# Exploring a minibinder interface on a MarR family regulator

A lone phenylalanine sits in the binding site of this target, a DNA-binding MarR family transcriptional regulator from Microbacteriaceae. With nearby leucines it forms a hydrophobic patch, bordered by arginines and a lysine.

Target sequence: MESVDEGQVRLLTFVRLSPGVTVSKLARLVRATPAATRRQVEALEAQGLLERRNHPDHPNANELHVTAAGVDVLTSEA

The binder has 81 residues and meets the site with its first and third helices.

Starting design: MTVEEQIKEAAKVDRLFDNAVDEATDEKSFKKADKLGAKEKRLIKKLKEDKKASKLQRSMVNGIQLEHLGLEKKLKRAKAQ

Co-folded model of the target and the binder:
Amino acid sequence: MESVDEGQVRLLTFVRLSPGVTVSKLARLVRATPAATRRQVEALEAQGLLERRNHPDHPNANELHVTAAGVDVLTSEA
Amino acid sequence: MTVEEQIKEAAKVDRLFDNAVDEATDEKSFKKADKLGAKEKRLIKKLKEDKKASKLQRSMVNGIQLEHLGLEKKLKRAKAQ
Repeated sequence: MESVDEGQVRLLTFVRLSPGVTVSKLARLVRATPAATRRQVEALEAQGLLERRNHPDHPNANELHVTAAGVDVLTSEA
Repeated sequence: MTVEEQIKEAAKVDRLFDNAVDEATDEKSFKKADKLGAKEKRLIKKLKEDKKASKLQRSMVNGIQLEHLGLEKKLKRAKAQ
């Protein structure tokens, strides 16, 4: 499991405390552009630390959740 | 309630406020949004007064506060229409 930088820890922590948050809302909360935030979310997904969850009735929903591995990273970073 | 639990609650209320502002079109919906905004403001104030908050936690509260201020301005503009 790769280490995460301070900005990535902040993103993971917001998602953990607000499960289902969208990429656009997350960008506003961390004061970054949607494009920069999407890139960081994609990097965290590639590391297995975040996942998107799609509802059967809402296939385009970009609801973000922290995986168990992501929680482990956050608790070891504390 | 721990600082973490308070941040979780503030983030939840912030999302509710955001949704209420988006839906605000009449006096009833403006009052709903106002109540949620006031609740979020109280949670943010309590968090900013908490000396046990970590640097990361303070950064998160600042982000929520700035989002809240933007939502207040959006609501004010909606009421002016």

All structures and effects described here are computed, and none has been confirmed by experiment. Each candidate makes substitutions in the best design so far and is compared with it.

## D50E

Binder Asp50 lies in a loop, with no stable target contact. What does a longer acid do here?

Prediction: Predicted affinity is about the same, and the substitution is not kept. Glu50 also stays clear of the target.

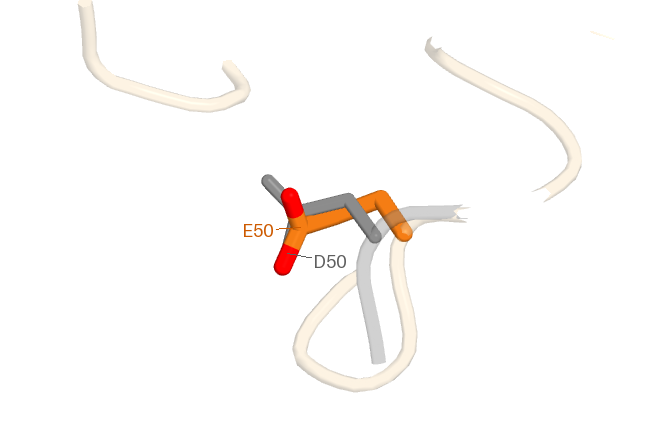
D50E, with the old side chain gray and the new one orange; target residues, blue in close-ups, are too distant to appear. Dashes in these pictures mark polar contacts in a single prediction; only those that persist from model to model count as bonds in the text.

## L66Y

On binder helix 3, Leu66 rests against target Arg31. How does tyrosine compare?

Prediction: The predicted effect is negative, so leucine stays. Tyr66 still meets Arg31, but binder Glu4 loses its salt bridge to target Arg16. The bulky ring may shift how the binder sits.

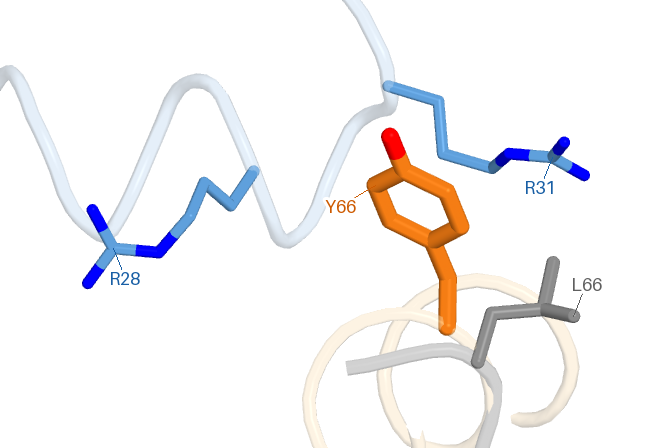
L66Y beside target Arg28 and Arg31.

## L71M

Leu71, on binder helix 3, only grazes target Lys25. What follows from a change to methionine?

Prediction: Predicted affinity is higher, and L71M is carried forward. Met71 has no stable target contact, and several interactions disappear, including the salt bridge from binder Asp18 to target Arg28. The contacts do not explain the gain.

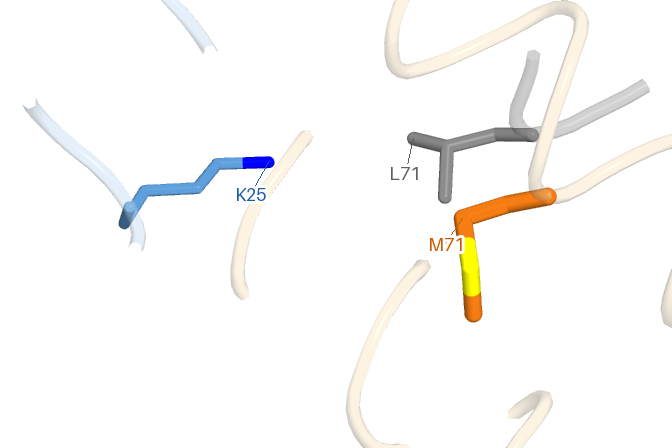
L71M with target Lys25.

## E4I and S59H

Binder Glu4 (helix 1) touches target Leu17, while binder Ser59 (helix 3) hydrogen-bonds to target Arg10. What if they become isoleucine and histidine?

Prediction: Predicted affinity is far lower, and both are dropped. The binder cannot be placed with confidence, so its contacts are unknown, and neither substitution can be blamed alone.

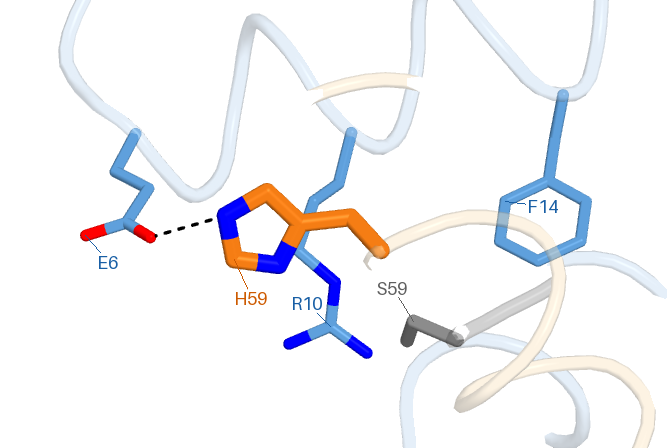
S59H with target Glu6, Arg10 and Phe14.

## K8A

Lys8, on binder helix 1, lies against target Leu17. What happens when it is shortened to alanine?

Prediction: The predicted effect is strongly negative, and lysine remains. Ala8 still touches Leu17, but packing shifts along helix 3, where binder Met60 replaces Leu56 against target Thr13. A longer side chain may help seat the binder by covering more of Leu17.

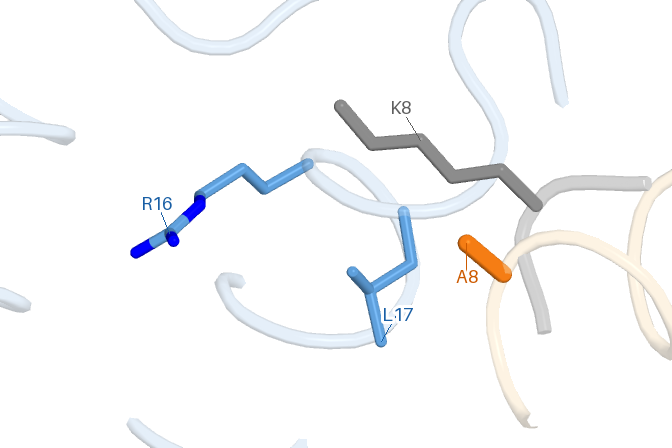
K8A near target Arg16 and Leu17.

## D14S

Asp14, on binder helix 1, forms a salt bridge with target Lys25. How does serine fare?

Prediction: This candidate has lower predicted affinity and is set aside. Ser14 hydrogen-bonds to Lys25, while binder Glu67 stops packing against that lysine. A small hydroxyl group may hold Lys25 in place less well.

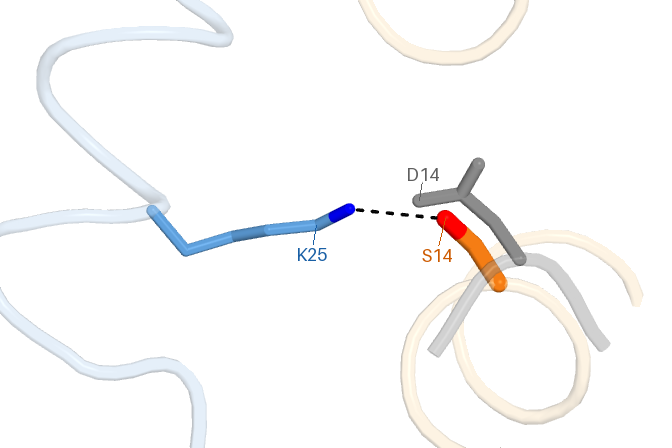
D14S facing target Lys25.

## L56E and S59D

On binder helix 3, Leu56 contacts target Arg10 and Thr13, and Ser59 hydrogen-bonds to that arginine. What do acids at both positions do?

Prediction: The predicted effect is roughly neutral, and neither is kept. Glu56 touches only Thr13, while Asp59 forms a salt bridge with Arg10 and meets target Phe14. The new charge pair may offset the lost leucine packing.

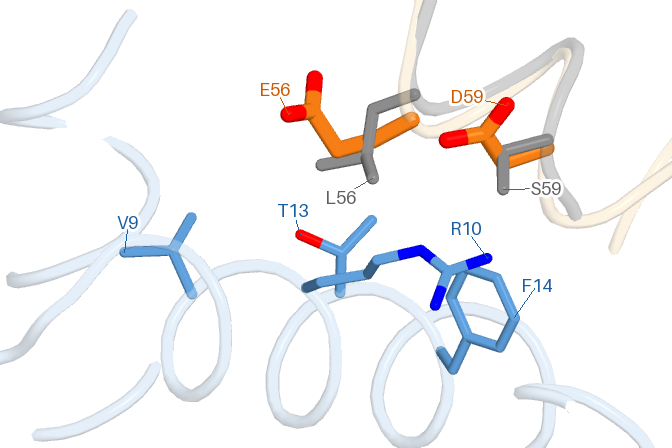
L56E and S59D with target Val9, Arg10, Thr13 and Phe14.

## R15Y and I64F

Binder Arg15 (helix 1) hydrogen-bonds to a target loop, at Ser18 and the backbone of Pro19 and Gly20. Binder Ile64 (helix 3) brushes target Leu29. What comes of making both aromatic?

Prediction: The pair has a strongly negative predicted effect and is discarded. No reliable binding arrangement emerges. Tyrosine cannot reproduce arginine's spread of hydrogen-bond donors, a plausible cause, though Phe64 could also contribute.

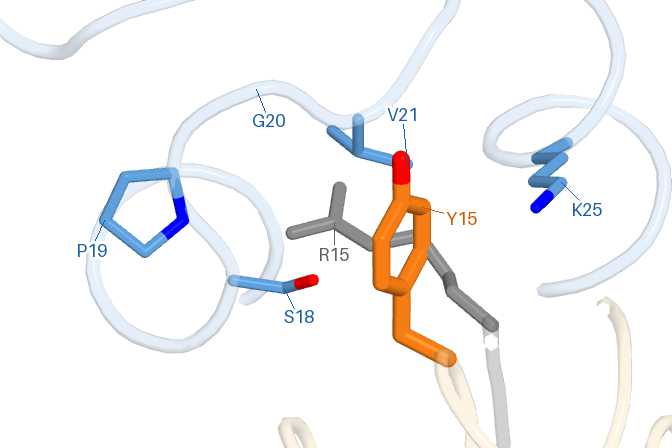
R15Y with target Ser18, Pro19, Gly20, Val21 and Lys25.

## A11L and E23A

On binder helix 1, Ala11 scarcely reaches target Leu17 and Ser18, and binder Glu23 has no lasting target contact. What happens with leucine and alanine, respectively?

Prediction: Predicted affinity is higher, and both join the best design so far. Leu11 nestles against target Phe14, Leu17, Ser18 and Leu29, and binder Arg15 gains a hydrogen bond to the Ser18 backbone. Ala23 stays off the interface. Filling the hydrophobic patch is a likely explanation, although neither substitution is tested alone.

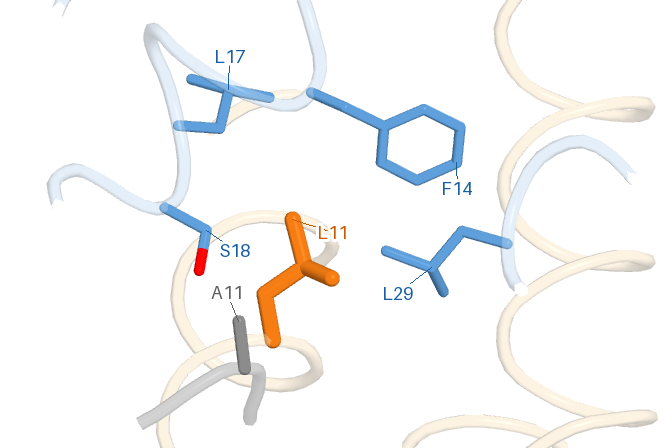
A11L among target Phe14, Leu17, Ser18 and Leu29.

## L66A

Binder Leu66 still leans on target Arg31 from helix 3. Does trimming it to alanine matter?

Prediction: Predicted affinity hardly moves, and leucine is retained. Ala66 only skims Arg31, suggesting that this packing contributes little.

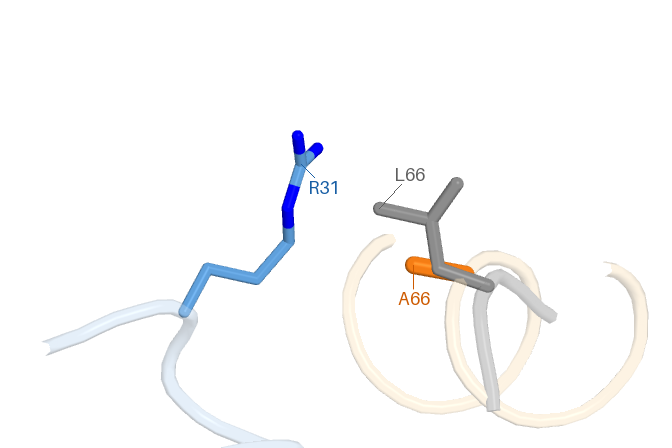
L66A beside target Arg31.

## Q57H and L66K

On binder helix 3, Gln57 has no stable target contact, and Leu66 meets target Arg31. How do histidine and lysine compare?

Prediction: There is little predicted effect, and neither is adopted. His57 makes no lasting contact, while Lys66 lies against Arg31 despite their like charges. Solvent exposure may soften the repulsion.

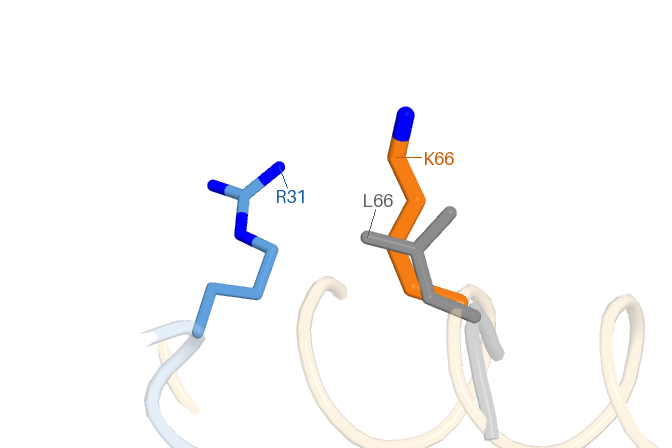
L66K beside target Arg31.

## M60L

Met60, on binder helix 3, covers target Thr13 and Phe14. What does leucine do in its place?

Prediction: Predicted affinity is essentially unchanged, so methionine stays. Leu60 keeps both contacts and also reaches target Arg10. A hydrophobic side chain of similar size apparently serves equally well.

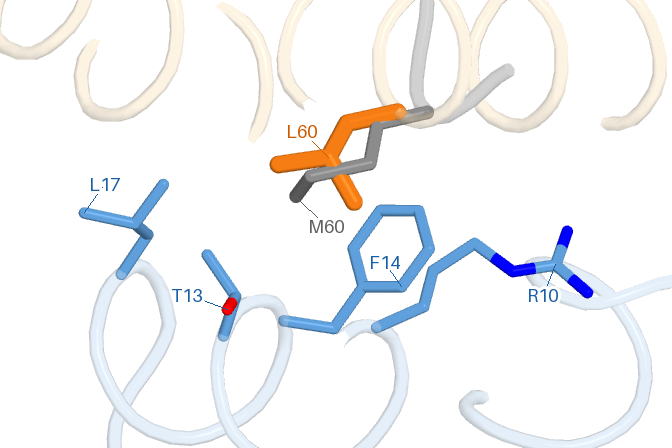
M60L with target Arg10, Thr13, Phe14 and Leu17.

## D14N

Binder Asp14 pairs its charge with target Lys25 from helix 1. What if the acid becomes an amide?

Prediction: The predicted effect is about neutral, and aspartate remains. Asn14 hydrogen-bonds to Lys25, and binder Asp18 regains its salt bridge to target Arg28. Set beside D14S, this suggests that size and hydrogen bonding matter more than charge, though serine was tried in an earlier design.

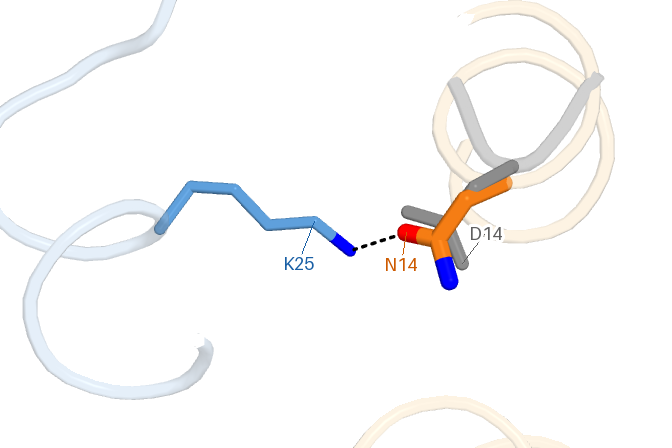
D14N facing target Lys25.

## K8E

Lys8, on binder helix 1, flanks target Leu17. What does reversing its charge do?

Prediction: Predicted affinity holds about level, and the substitution is not kept. Glu8 preserves the Leu17 contact. Both lysine and glutamate offer methylene groups that alanine lacks, so length seems more important than charge.

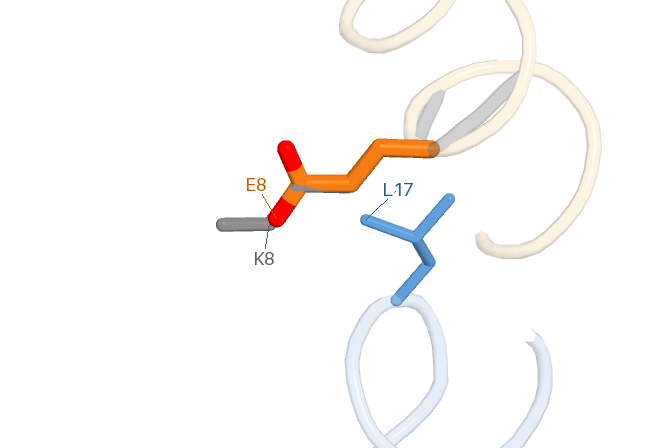
K8E next to target Leu17.

## K8L and G63R

Binder Lys8 (helix 1) contacts target Leu17, and binder Gly63 (helix 3) lightly touches target Leu29. How does a candidate with leucine and arginine there fare?

Prediction: Its predicted affinity is lower, and it is dropped. Leu8 still meets Leu17. Arg63 hydrogen-bonds to the backbone of target Arg28 and Leu29, and presses against Leu29 and the like-charged Arg31. Binder Leu66 and Glu67 lose their packing with target Arg31 and Lys25, respectively. Crowding or repulsion may be responsible, but a cost from Leu8 cannot be excluded.

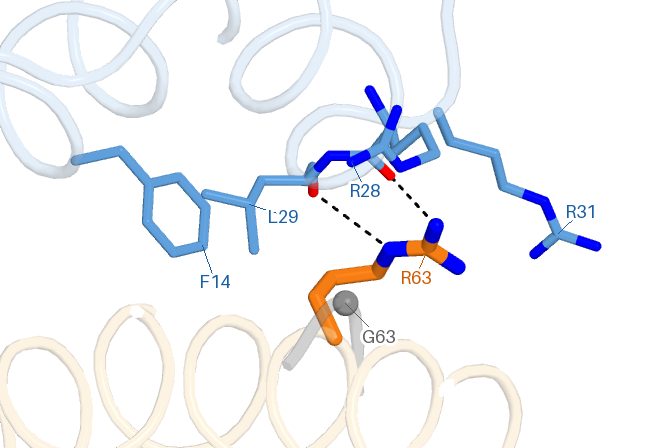
G63R with target Phe14, Arg28, Leu29 and Arg31.

## M60Y

From helix 3, binder Met60 sits against target Thr13 and Phe14. What is the effect of tyrosine?

Prediction: Predicted affinity is much lower, and methionine is retained. Tyr60 keeps both contacts, hydrogen-bonds to Thr13 and reaches target Arg10, which loses its contact with binder Leu56. Since leucine is tolerated at position 60, the rigid ring is probably too bulky.

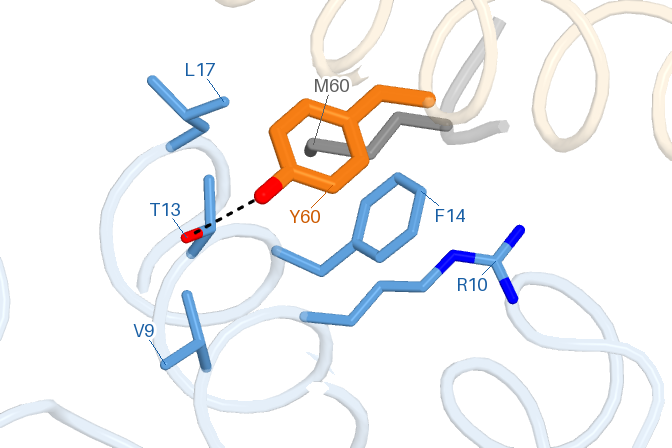
M60Y with target Val9, Arg10, Thr13, Phe14 and Leu17.

## L11I and S59D

Binder Leu11 (helix 1) contacts target Phe14, Leu17, Ser18 and Leu29, while binder Ser59 (helix 3) now just grazes target Arg10. What do isoleucine and aspartate bring?

Prediction: The predicted effect is strongly negative, and neither is kept. Ile11 loses Phe14 and Leu29, while Asp59 forms a salt bridge with Arg10. Because S59D was tolerated alongside L56E, suspicion falls on isoleucine, whose branch near the backbone may limit its reach, though it is not tested alone.

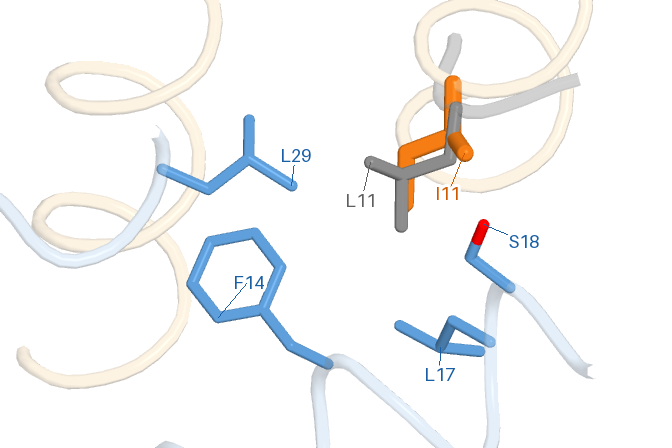
L11I among target Phe14, Leu17, Ser18 and Leu29.

## The final design

The best design overall carries A11L, E23A and L71M, and its predicted affinity is far higher than that of the starting design.

Final sequence: MTVEEQIKEALKVDRLFDNAVDAATDEKSFKKADKLGAKEKRLIKKLKEDKKASKLQRSMVNGIQLEHLGMEKKLKRAKAQ

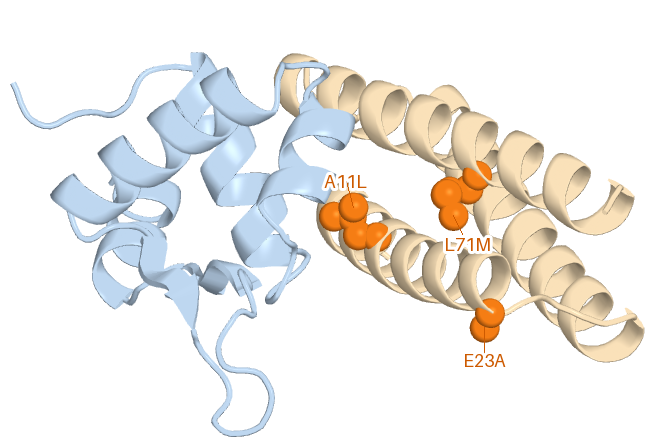
The final complex, with the target pale blue, the binder pale orange and the A11L, E23A and L71M side chains as orange spheres.

## What this target wants

The predictions favor a hydrophobic center on target Phe14, Leu17 and Leu29. Binder Leu11 spans all three, supported by Ile7, Ile64 and methionine or leucine at position 60. Binder position 8 appears to need a long side chain beside Leu17, with either charge accepted.

Around this center, the favored design has polar partners. Binder Arg15 hydrogen-bonds to the target loop at Ser18 and Pro19. Binder Glu4 pairs with target Arg16, and binder Asp14, Asp18 and Glu67 surround target Lys25, with Glu67 also reaching target Arg28. Asparagine can serve at binder position 14, and alanine or lysine at 66.

In the binder, the predictions disfavor alanine at 8, serine at 14 and tyrosine at 60 or 66. Isoleucine at 11, tyrosine at 15, arginine at 63 and the E4I and S59H combination also look risky, though that evidence comes only from paired substitutions.